# Mutating a nanobody against a DUF4760 domain-containing protein

The target, a DUF4760 domain-containing protein from Gammaproteobacteria: MEDALIGLAGLLIGILLNEYYRRSSRIEKYSSQVFEKRLEVYEGLMSEVKQAADIISDLVENPNIDVDKKKEIAFHAGLAVATYTDRHQFYLNEEISVHCTMVFIRTPDIFEETTNEQELKLFRMSTKETYEMIRSEAGIVELDSLFRSITKSSPGGELIEYYRKAKKAHARKA

The starting nanobody binder, numbered sequentially along its chain: QVQLVESGGGLVQPGRSLRLSCAASGYTFSTSVVAWYRQAPGKQRELVASISSRGSTDYADSVKGRFTISRDNGKNTVYLQMNSLKPEDTAVYYCNVYTPNYWGQGTQVTVSS

The two are predicted to dock like this:
Amino acid sequence: MEDALIGLAGLLIGILLNEYYRRSSRIEKYSSQVFEKRLEVYEGLMSEVKQAADIISDLVENPNIDVDKKKEIAFHAGLAVATYTDRHQFYLNEEISVHCTMVFIRTPDIFEETTNEQELKLFRMSTKETYEMIRSEAGIVELDSLFRSITKSSPGGELIEYYRKAKKAHARKA
Amino acid sequence: QVQLVESGGGLVQPGRSLRLSCAASGYTFSTSVVAWYRQAPGKQRELVASISSRGSTDYADSVKGRFTISRDNGKNTVYLQMNSLKPEDTAVYYCNVYTPNYWGQGTQVTVSS
């Protein structure tokens, strides 16, 4: 009687553990694919921001484009970043997407009859901060991928809690 | 709802000091460049000092050595310490968060005998 109940309980536990593992493995596979795409998208975001910043620098150095045209080109450089963030919004942190777009919002103010050196200086300082922000977020995505690989058989263990604390601390510093 | 509030302005004699504060609420500016501007009556607004999120600073030549910008991200506040004040420093001082381009209402600093 007790041996039959222990045997049945063991069988039921084995069935439940097998079903749990199957579901965890499926979830992990989709998460890994999403993480790899997110890394690709963040690398692309870095490239888009750098290209837009290069356009601004080229405009500063070109005396043969009139001021109104420089302002128009600067505005469209920012739109290219906004278009990229909108197209990839599923993969991007919303705060970073908004930040990357807004860095360019007042770049037309750089272009007066002579270059507004104060605005250019703030823009360059802000773009440097933007690069570090993107790099930090990409590093968090890479860390997520690593920890999900480690925890695939132990969902909700101490390792996951340590990871959550590290991610919080990294995001605060970034 | 985002608010930037400047404080610490006032009337002071030449050679004295003031400390301006810019406090943000409804927004955390720990990742943004913050700047102090000033505008004297009838003049264009000019950049006085700026500070990056990592603490890198820059100053206008007219205030270098006398003014110090600092930030306390724990209090979500940026400060401008203004020493050796001159009548030429008389202006409304504005705090600006570069991204996403927020401005405060300004605080008056008057340096007069």

All structures, gains, losses and neutral effects below are computational estimates, not measurements.

## Mutant 1

Changing serine 53 to lysine, arginine 54 to tyrosine and asparagine 101 to tryptophan made the binder far weaker in prediction. In CDR2, Ser53 and Arg54 had held the target's Glu129 through a hydrogen bond and a salt bridge, while Asn101 in CDR3 had hydrogen-bonded to the target's Arg106. The mutant had no reliable pose, so the damage could not be traced to one mutation.

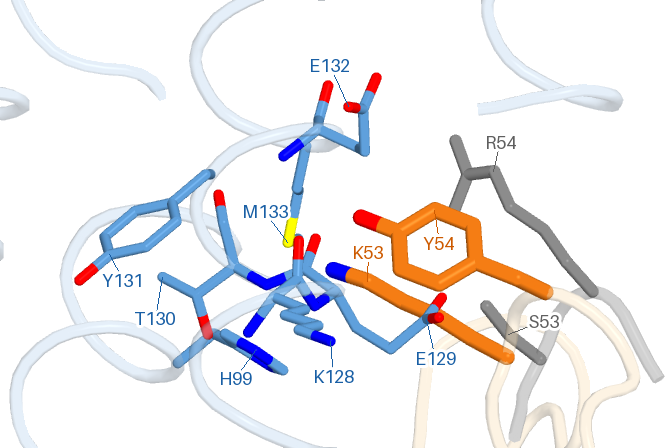
Serine 53 to lysine and arginine 54 to tyrosine, overlaid on the parent's pose near target Glu129 and Glu132, with old side chains gray, new ones orange and target residues blue. Dashes in these pictures mark polar contacts in a single prediction; a bond that most other predictions lack is treated as absent in the text.

## Mutant 2

With tyrosine 98 to tryptophan, threonine 99 to valine and proline 100 to glycine, all in CDR3, predicted binding improved. Trp98 kept tyrosine's contacts with the target's Arg106, Leu122, Phe123 and Ser126, reached Glu119, and hydrogen-bonded to the backbone of Val103. Val99, like threonine, lay against the target's His99 and Met102.

Pro100 had rested on Met102, whereas Gly100 formed a backbone-to-backbone hydrogen bond with it. Glycine's flexibility may have allowed this, though no mutation could be credited alone. This mutant became the parent sequence.

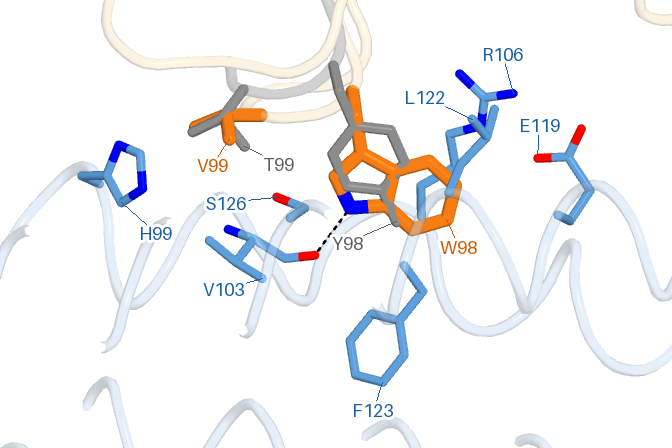
Tyrosine 98 to tryptophan and threonine 99 to valine, with target His99, Val103, Arg106, Leu122 and Phe123.

## Mutant 3

After serine 52 to threonine, asparagine 101 to histidine and tyrosine 102 to aspartate, modelled binding fell sharply. Ser52 in CDR2 had leaned on the target's Met125, and the binder's Tyr102 had only grazed the target's Met102. Asn101's hydrogen bond to target Arg106 was perhaps the most to lose, but no dependable pose emerged to confirm that.

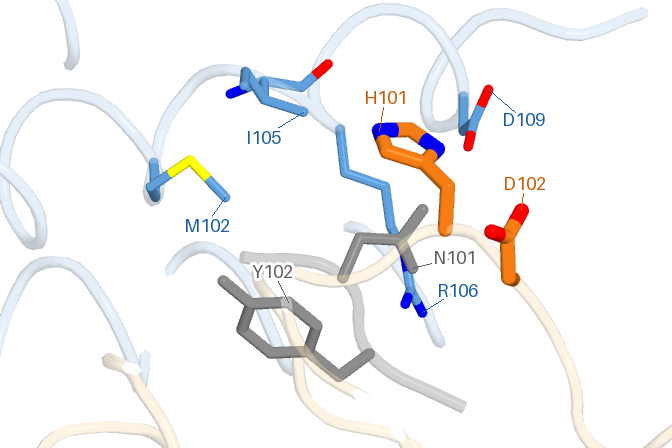
Asparagine 101 to histidine and tyrosine 102 to aspartate, beside target Met102, Ile105 and Arg106.

## Mutant 4

According to the model, threonine 31 to histidine in CDR1 and serine 50 to asparagine in CDR2 likely enhanced binding. Thr31 had only brushed the target's His99 and Met133, and Ser50 its Leu122 and Met125. Now His31 settled against Met133 and Asn50 against Leu122. The larger side chains plausibly closed small gaps beside these hydrophobic residues. Both were carried into the new parent sequence.

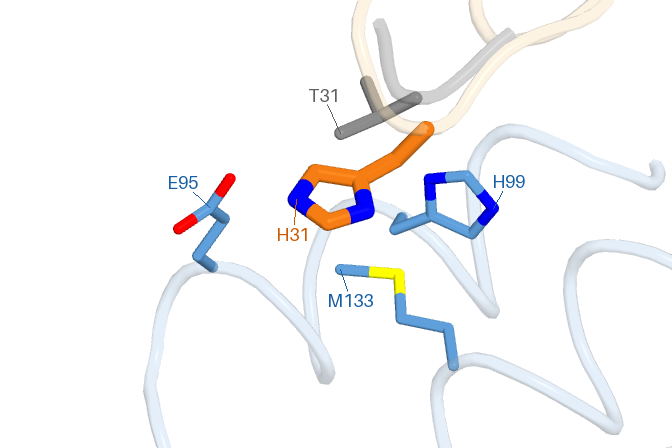
Threonine 31 to histidine, with target Glu95, His99 and Met133.

## Mutant 5

The tryptophan 98 to tyrosine mutant was predicted to gain affinity. Restoring the original residue gave up the hydrogen bond to the target's Val103 backbone and the contact with Glu119, but Tyr98 packed against Val103, Arg106, Leu122, Phe123 and Ser126. The binder's framework also lost Tyr37's hydrogen bond to Glu119 and Leu47's contact with Leu122.

The smaller ring may have fitted more comfortably, although the contacts did not explain the gain. This became the parent sequence, retaining Val99 and Gly100.

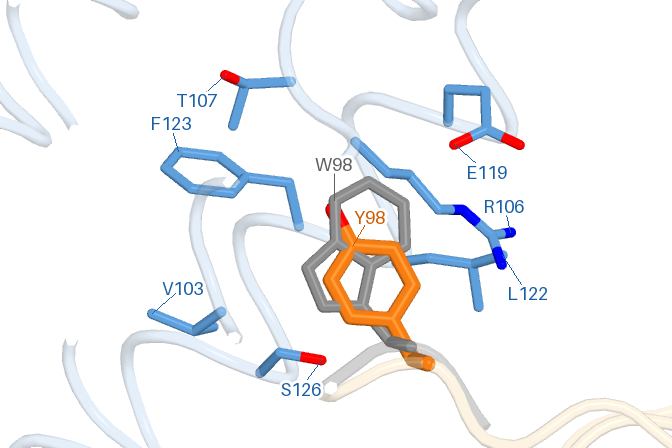
Tryptophan 98 to tyrosine, among target Val103, Arg106, Glu119, Leu122, Phe123 and Ser126.

## Mutant 6

The binder was changed by serine 52 to asparagine and tyrosine 98 to asparagine, and severe impairment followed in the model. Ser52 had touched the target's Met125 and hydrogen-bonded to Glu129; Asn52 hardly reached either. Asn98 kept only Leu122 of tyrosine's partners, as might be expected when a small amide replaces a broad ring.

The binder's Gly100 and Asn101 also lost their hydrogen bonds to the target. The returning framework contacts of Tyr37 and Leu47 apparently could not compensate.

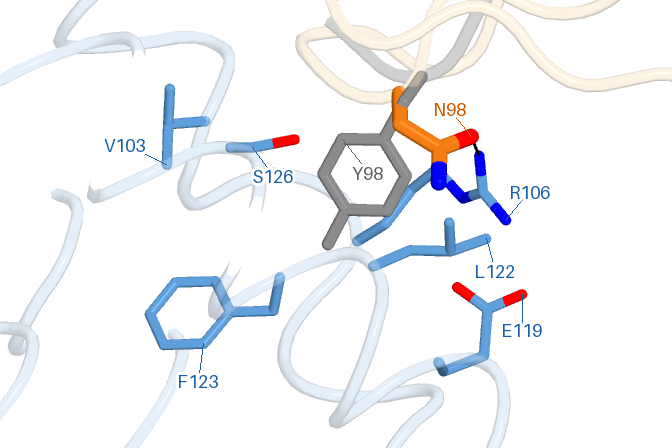
Tyrosine 98 to asparagine, with target Val103, Arg106, Leu122, Phe123 and Ser126.

## Mutant 7

Arginine 54 to threonine and aspartate 58 to serine left the binder about as potent as the parent sequence in prediction. These CDR2 residues had formed salt bridges, Arg54 with the target's Glu132 and Asp58 with its Lys121. Thr54 only skimmed Glu129, and Ser58 made no lasting contact. Exposed charge pairs compete with water, which may explain why they mattered so little. The parent sequence was kept.

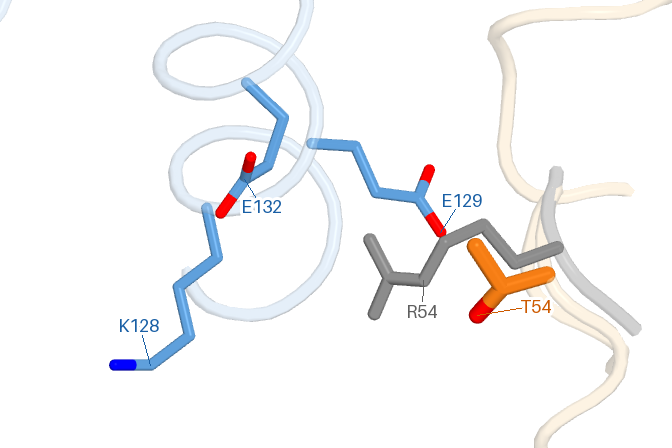
Arginine 54 to threonine, near target Lys128, Glu129 and Glu132.

## Mutant 8

With glycine 100 to methionine, computed binding worsened greatly. Glycine's backbone hydrogen bond with the target's Met102 gave way to a glancing contact, and the neighbouring Asn101 lost its bond to target Arg106. Adding a side chain probably disturbed the close approach of this part of CDR3.

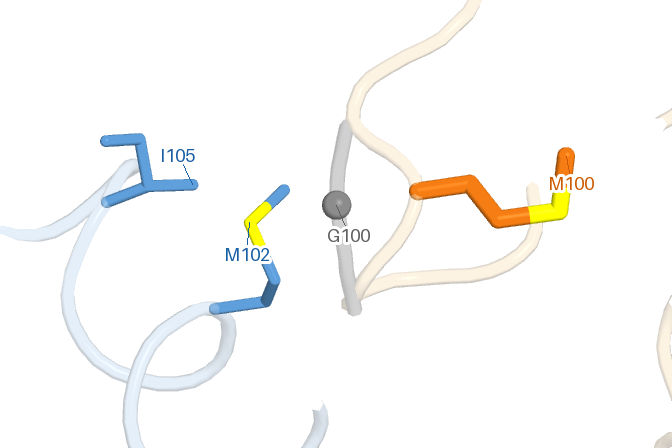
Glycine 100 to methionine, beside target Met102 and Ile105.

## Mutant 9

After tyrosine 98 to leucine, predicted binding was much reduced. The ring had spanned the target's Val103, Arg106, Leu122, Phe123 and Ser126, and without it the model could not place the binder with confidence. Hydrophobicity alone seemed insufficient. A flat aromatic face can lie against both arginine and nonpolar side chains in a way that branched leucine cannot.

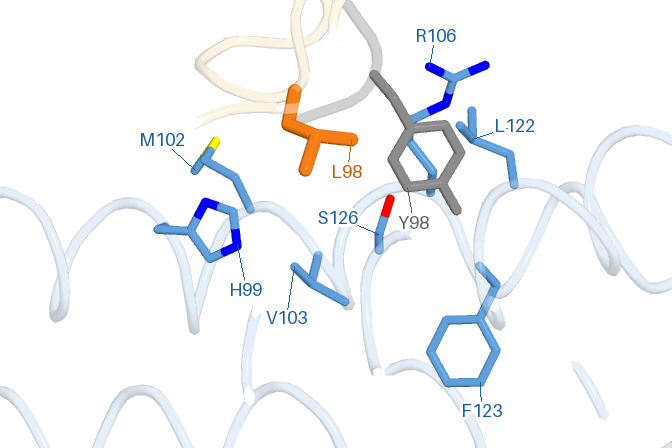
Tyrosine 98 to leucine, amid target Val103, Arg106, Leu122, Phe123 and Ser126.

## Mutant 10

By the model's account, histidine 31 to threonine and glycine 100 to proline, both returns to starting residues, likely diminished binding a great deal. Thr31 still met the target's Met133, as histidine had. Pro100 rested on the target's Met102 but lost glycine's backbone hydrogen bond, while the binder's Leu47 and Arg54 added packing against Leu122 and Glu132, respectively.

Proline restricts the backbone and has no amide hydrogen to donate. That made it the likelier cause, though the two mutations were not separated.

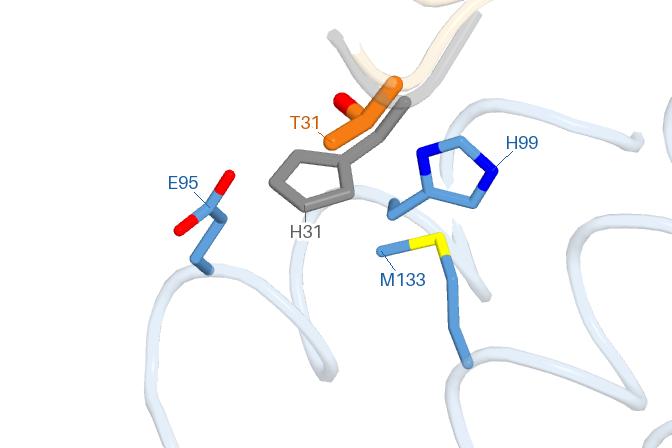
Histidine 31 to threonine, with target Glu95, His99 and Met133.

## Mutant 11

The glycine 100 to leucine mutant was expected to lose a great deal of affinity. The backbone bond to the target's Met102 vanished, and Leu100 found no stable partner. In the same loop, Val99 left Met102 and Asn101 lost its hydrogen bond to Arg106.

The binder's Tyr37 and Leu47 gained contacts with target Leu122, and Tyr98's backbone bonded to Arg106, without rescuing the result. Like methionine and proline, leucine seemed to deny the loop the room or backbone shape that glycine allowed.

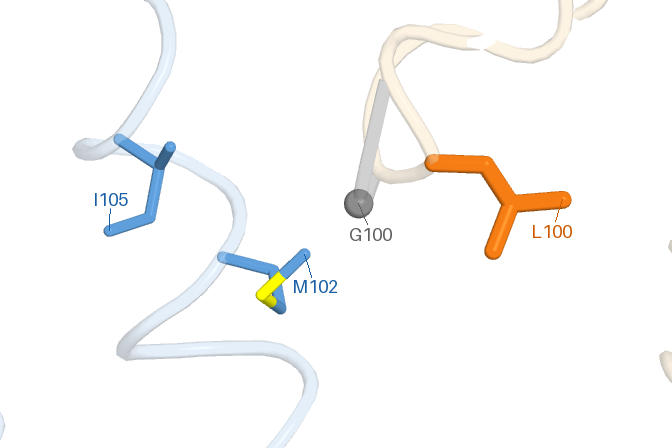
Glycine 100 to leucine, next to target Met102 and Ile105.

## Mutant 12

The binder received serine 52 to arginine and asparagine 101 to isoleucine, and the predicted result was a large impairment, with no credible pose. Arginine might have complemented the target's Glu129, but it is far bulkier than the serine that sat between Glu129 and Met125. Isoleucine's side chain could not reproduce Asn101's hydrogen bond to target Arg106. Either mutation could have been responsible.

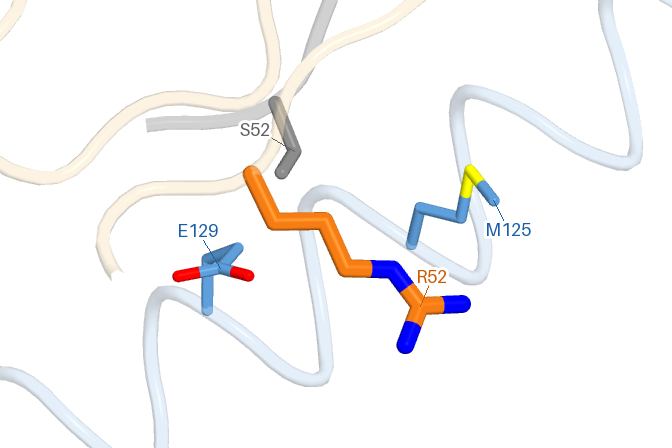
Serine 52 to arginine, with target Met125 and Glu129.

## Mutant 13

Valine 33 to tyrosine, in CDR1, rendered the binder much less potent in the model. Tyr33 kept valine's contacts with the target's Met125 and Ser126 and added Glu129. Its neighbours suffered, however: Asn50 lost target Leu122, and Ser52 lost both Met125 and its hydrogen bond to Glu129. The large ring appeared to crowd CDR2 away from the target helix.

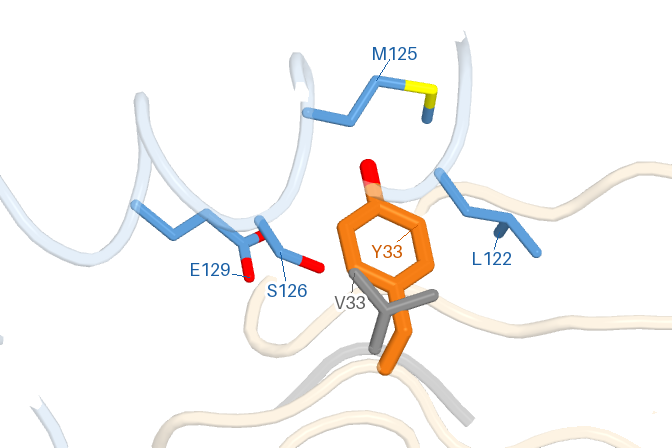
Valine 33 to tyrosine, against target Leu122, Met125, Ser126 and Glu129.

## Mutant 14

With valine 99 to tyrosine, predicted binding deteriorated badly. The binder's Val99 had nestled against the target's His99, Met102 and Val103, and the mutant yielded no trustworthy pose. Since similarly sized threonine had also fitted here, tyrosine was probably too large.

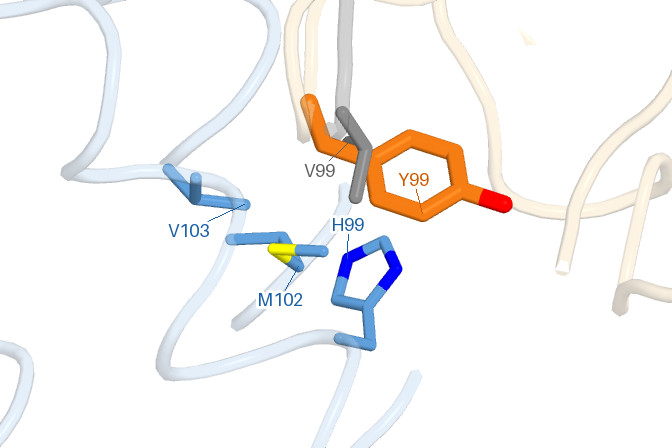
Valine 99 to tyrosine, with target His99, Met102 and Val103.

## Mutant 15

After threonine 28 to proline, histidine 31 to arginine and asparagine 96 to tryptophan, computed binding dropped steeply. In CDR1, Thr28 had scarcely touched the target's Glu95, and His31 had lain on Met133. Asn96 in CDR3 had hydrogen-bonded to target Arg106, a role that bulky tryptophan might struggle to fill. With the binder's placement uncertain, the cause remained open.

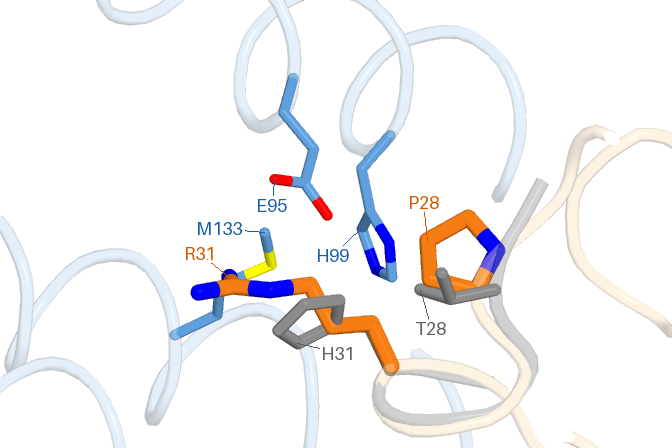
Threonine 28 to proline and histidine 31 to arginine, overlaid on the parent's pose near target Glu95, His99 and Met133.

## Mutant 16

The model suggested that threonine 28 to isoleucine, aspartate 58 to glutamate and tyrosine 98 to aspartate greatly diminished binding, and it offered no firm pose. Thr28's contact with the target's Glu95 had been marginal, and Asp58's salt bridge to Lys121 had looked dispensable in mutant 7. Suspicion therefore fell on Asp98, which put a small charged group where a ring had covered the target's Val103, Leu122 and Phe123.

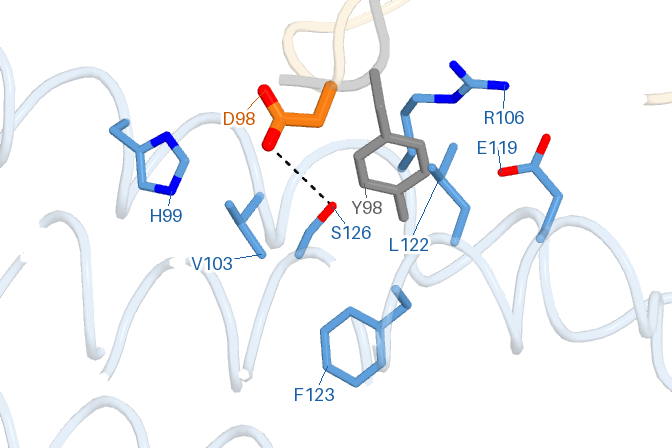
Tyrosine 98 to aspartate, among target Val103, Arg106, Leu122 and Phe123.

## Mutant 17

The serine 52 to threonine mutant was predicted to keep roughly the affinity of the parent sequence, which stayed in place. Thr52 packed against the target's Glu129, giving up serine's hydrogen bond to it and the contact with Met125. That bond thus seemed optional with a small residue here. This also pointed to the CDR3 mutations as the trouble in mutant 3, although that had a different parent.

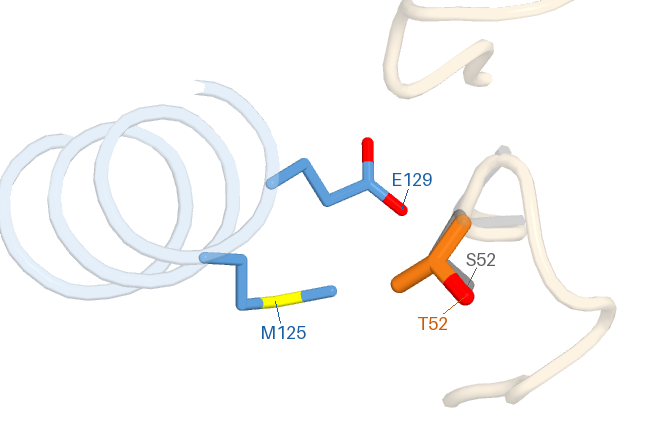
Serine 52 to threonine, beside target Met125 and Glu129.

## Mutant 18

The binder was changed by serine 53 to alanine, with essentially no net effect on predicted binding. Ser53 had hydrogen-bonded to the target's Glu129 through both its side chain and its backbone. Ala53 kept the backbone bond, suggesting that the hydroxyl added little. The parent sequence was retained.

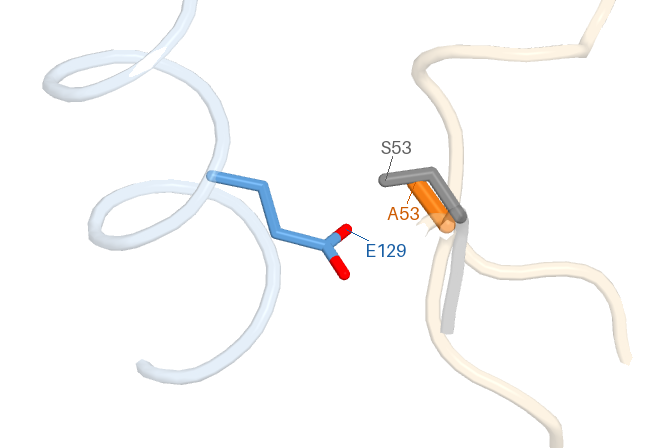
Serine 53 to alanine, with target Glu129.

## The final design and what the target wants

The best design was mutant 5, which had a confidently modelled interface and was predicted to bind far better than the start. It carried threonine 31 to histidine, serine 50 to asparagine, threonine 99 to valine and proline 100 to glycine.

Its sequence: QVQLVESGGGLVQPGRSLRLSCAASGYTFSHSVVAWYRQAPGKQRELVANISSRGSTDYADSVKGRFTISRDNGKNTVYLQMNSLKPEDTAVYYCNVYVGNYWGQGTQVTVSS

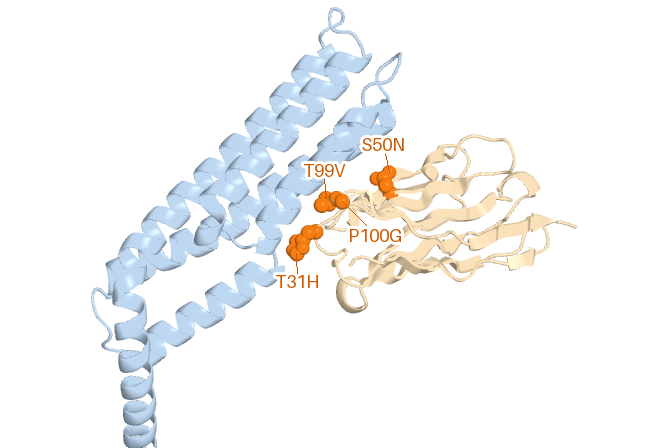
The final complex, with the target pale blue, the binder pale orange and side chains that differ from the start as orange spheres.

On this helical surface, the predictions favored a closely fitting CDR3. That meant an aromatic residue at binder position 98, preferably tyrosine, over the target's Val103, Arg106, Leu122, Phe123 and Ser126. It also meant a compact residue such as valine at 99, and glycine at 100 to bond with the backbone of target Met102. Asn96 and Asn101 hydrogen-bonded to target Arg106 and looked worth keeping, though neither was mutated alone.

In the other loops, the predictions favored compact Val33 against the target's Met125 and Ser126, serine or threonine at 52, and serine or alanine at 53, whose backbone held target Glu129. His31 on target Met133 and Asn50 on target Leu122 helped as a pair, while the salt bridges from Arg54 and Asp58 appeared dispensable.

The changes to avoid, by these predictions, were losing the ring at 98, replacing Gly100, and forcing a large ring into position 33 or 99.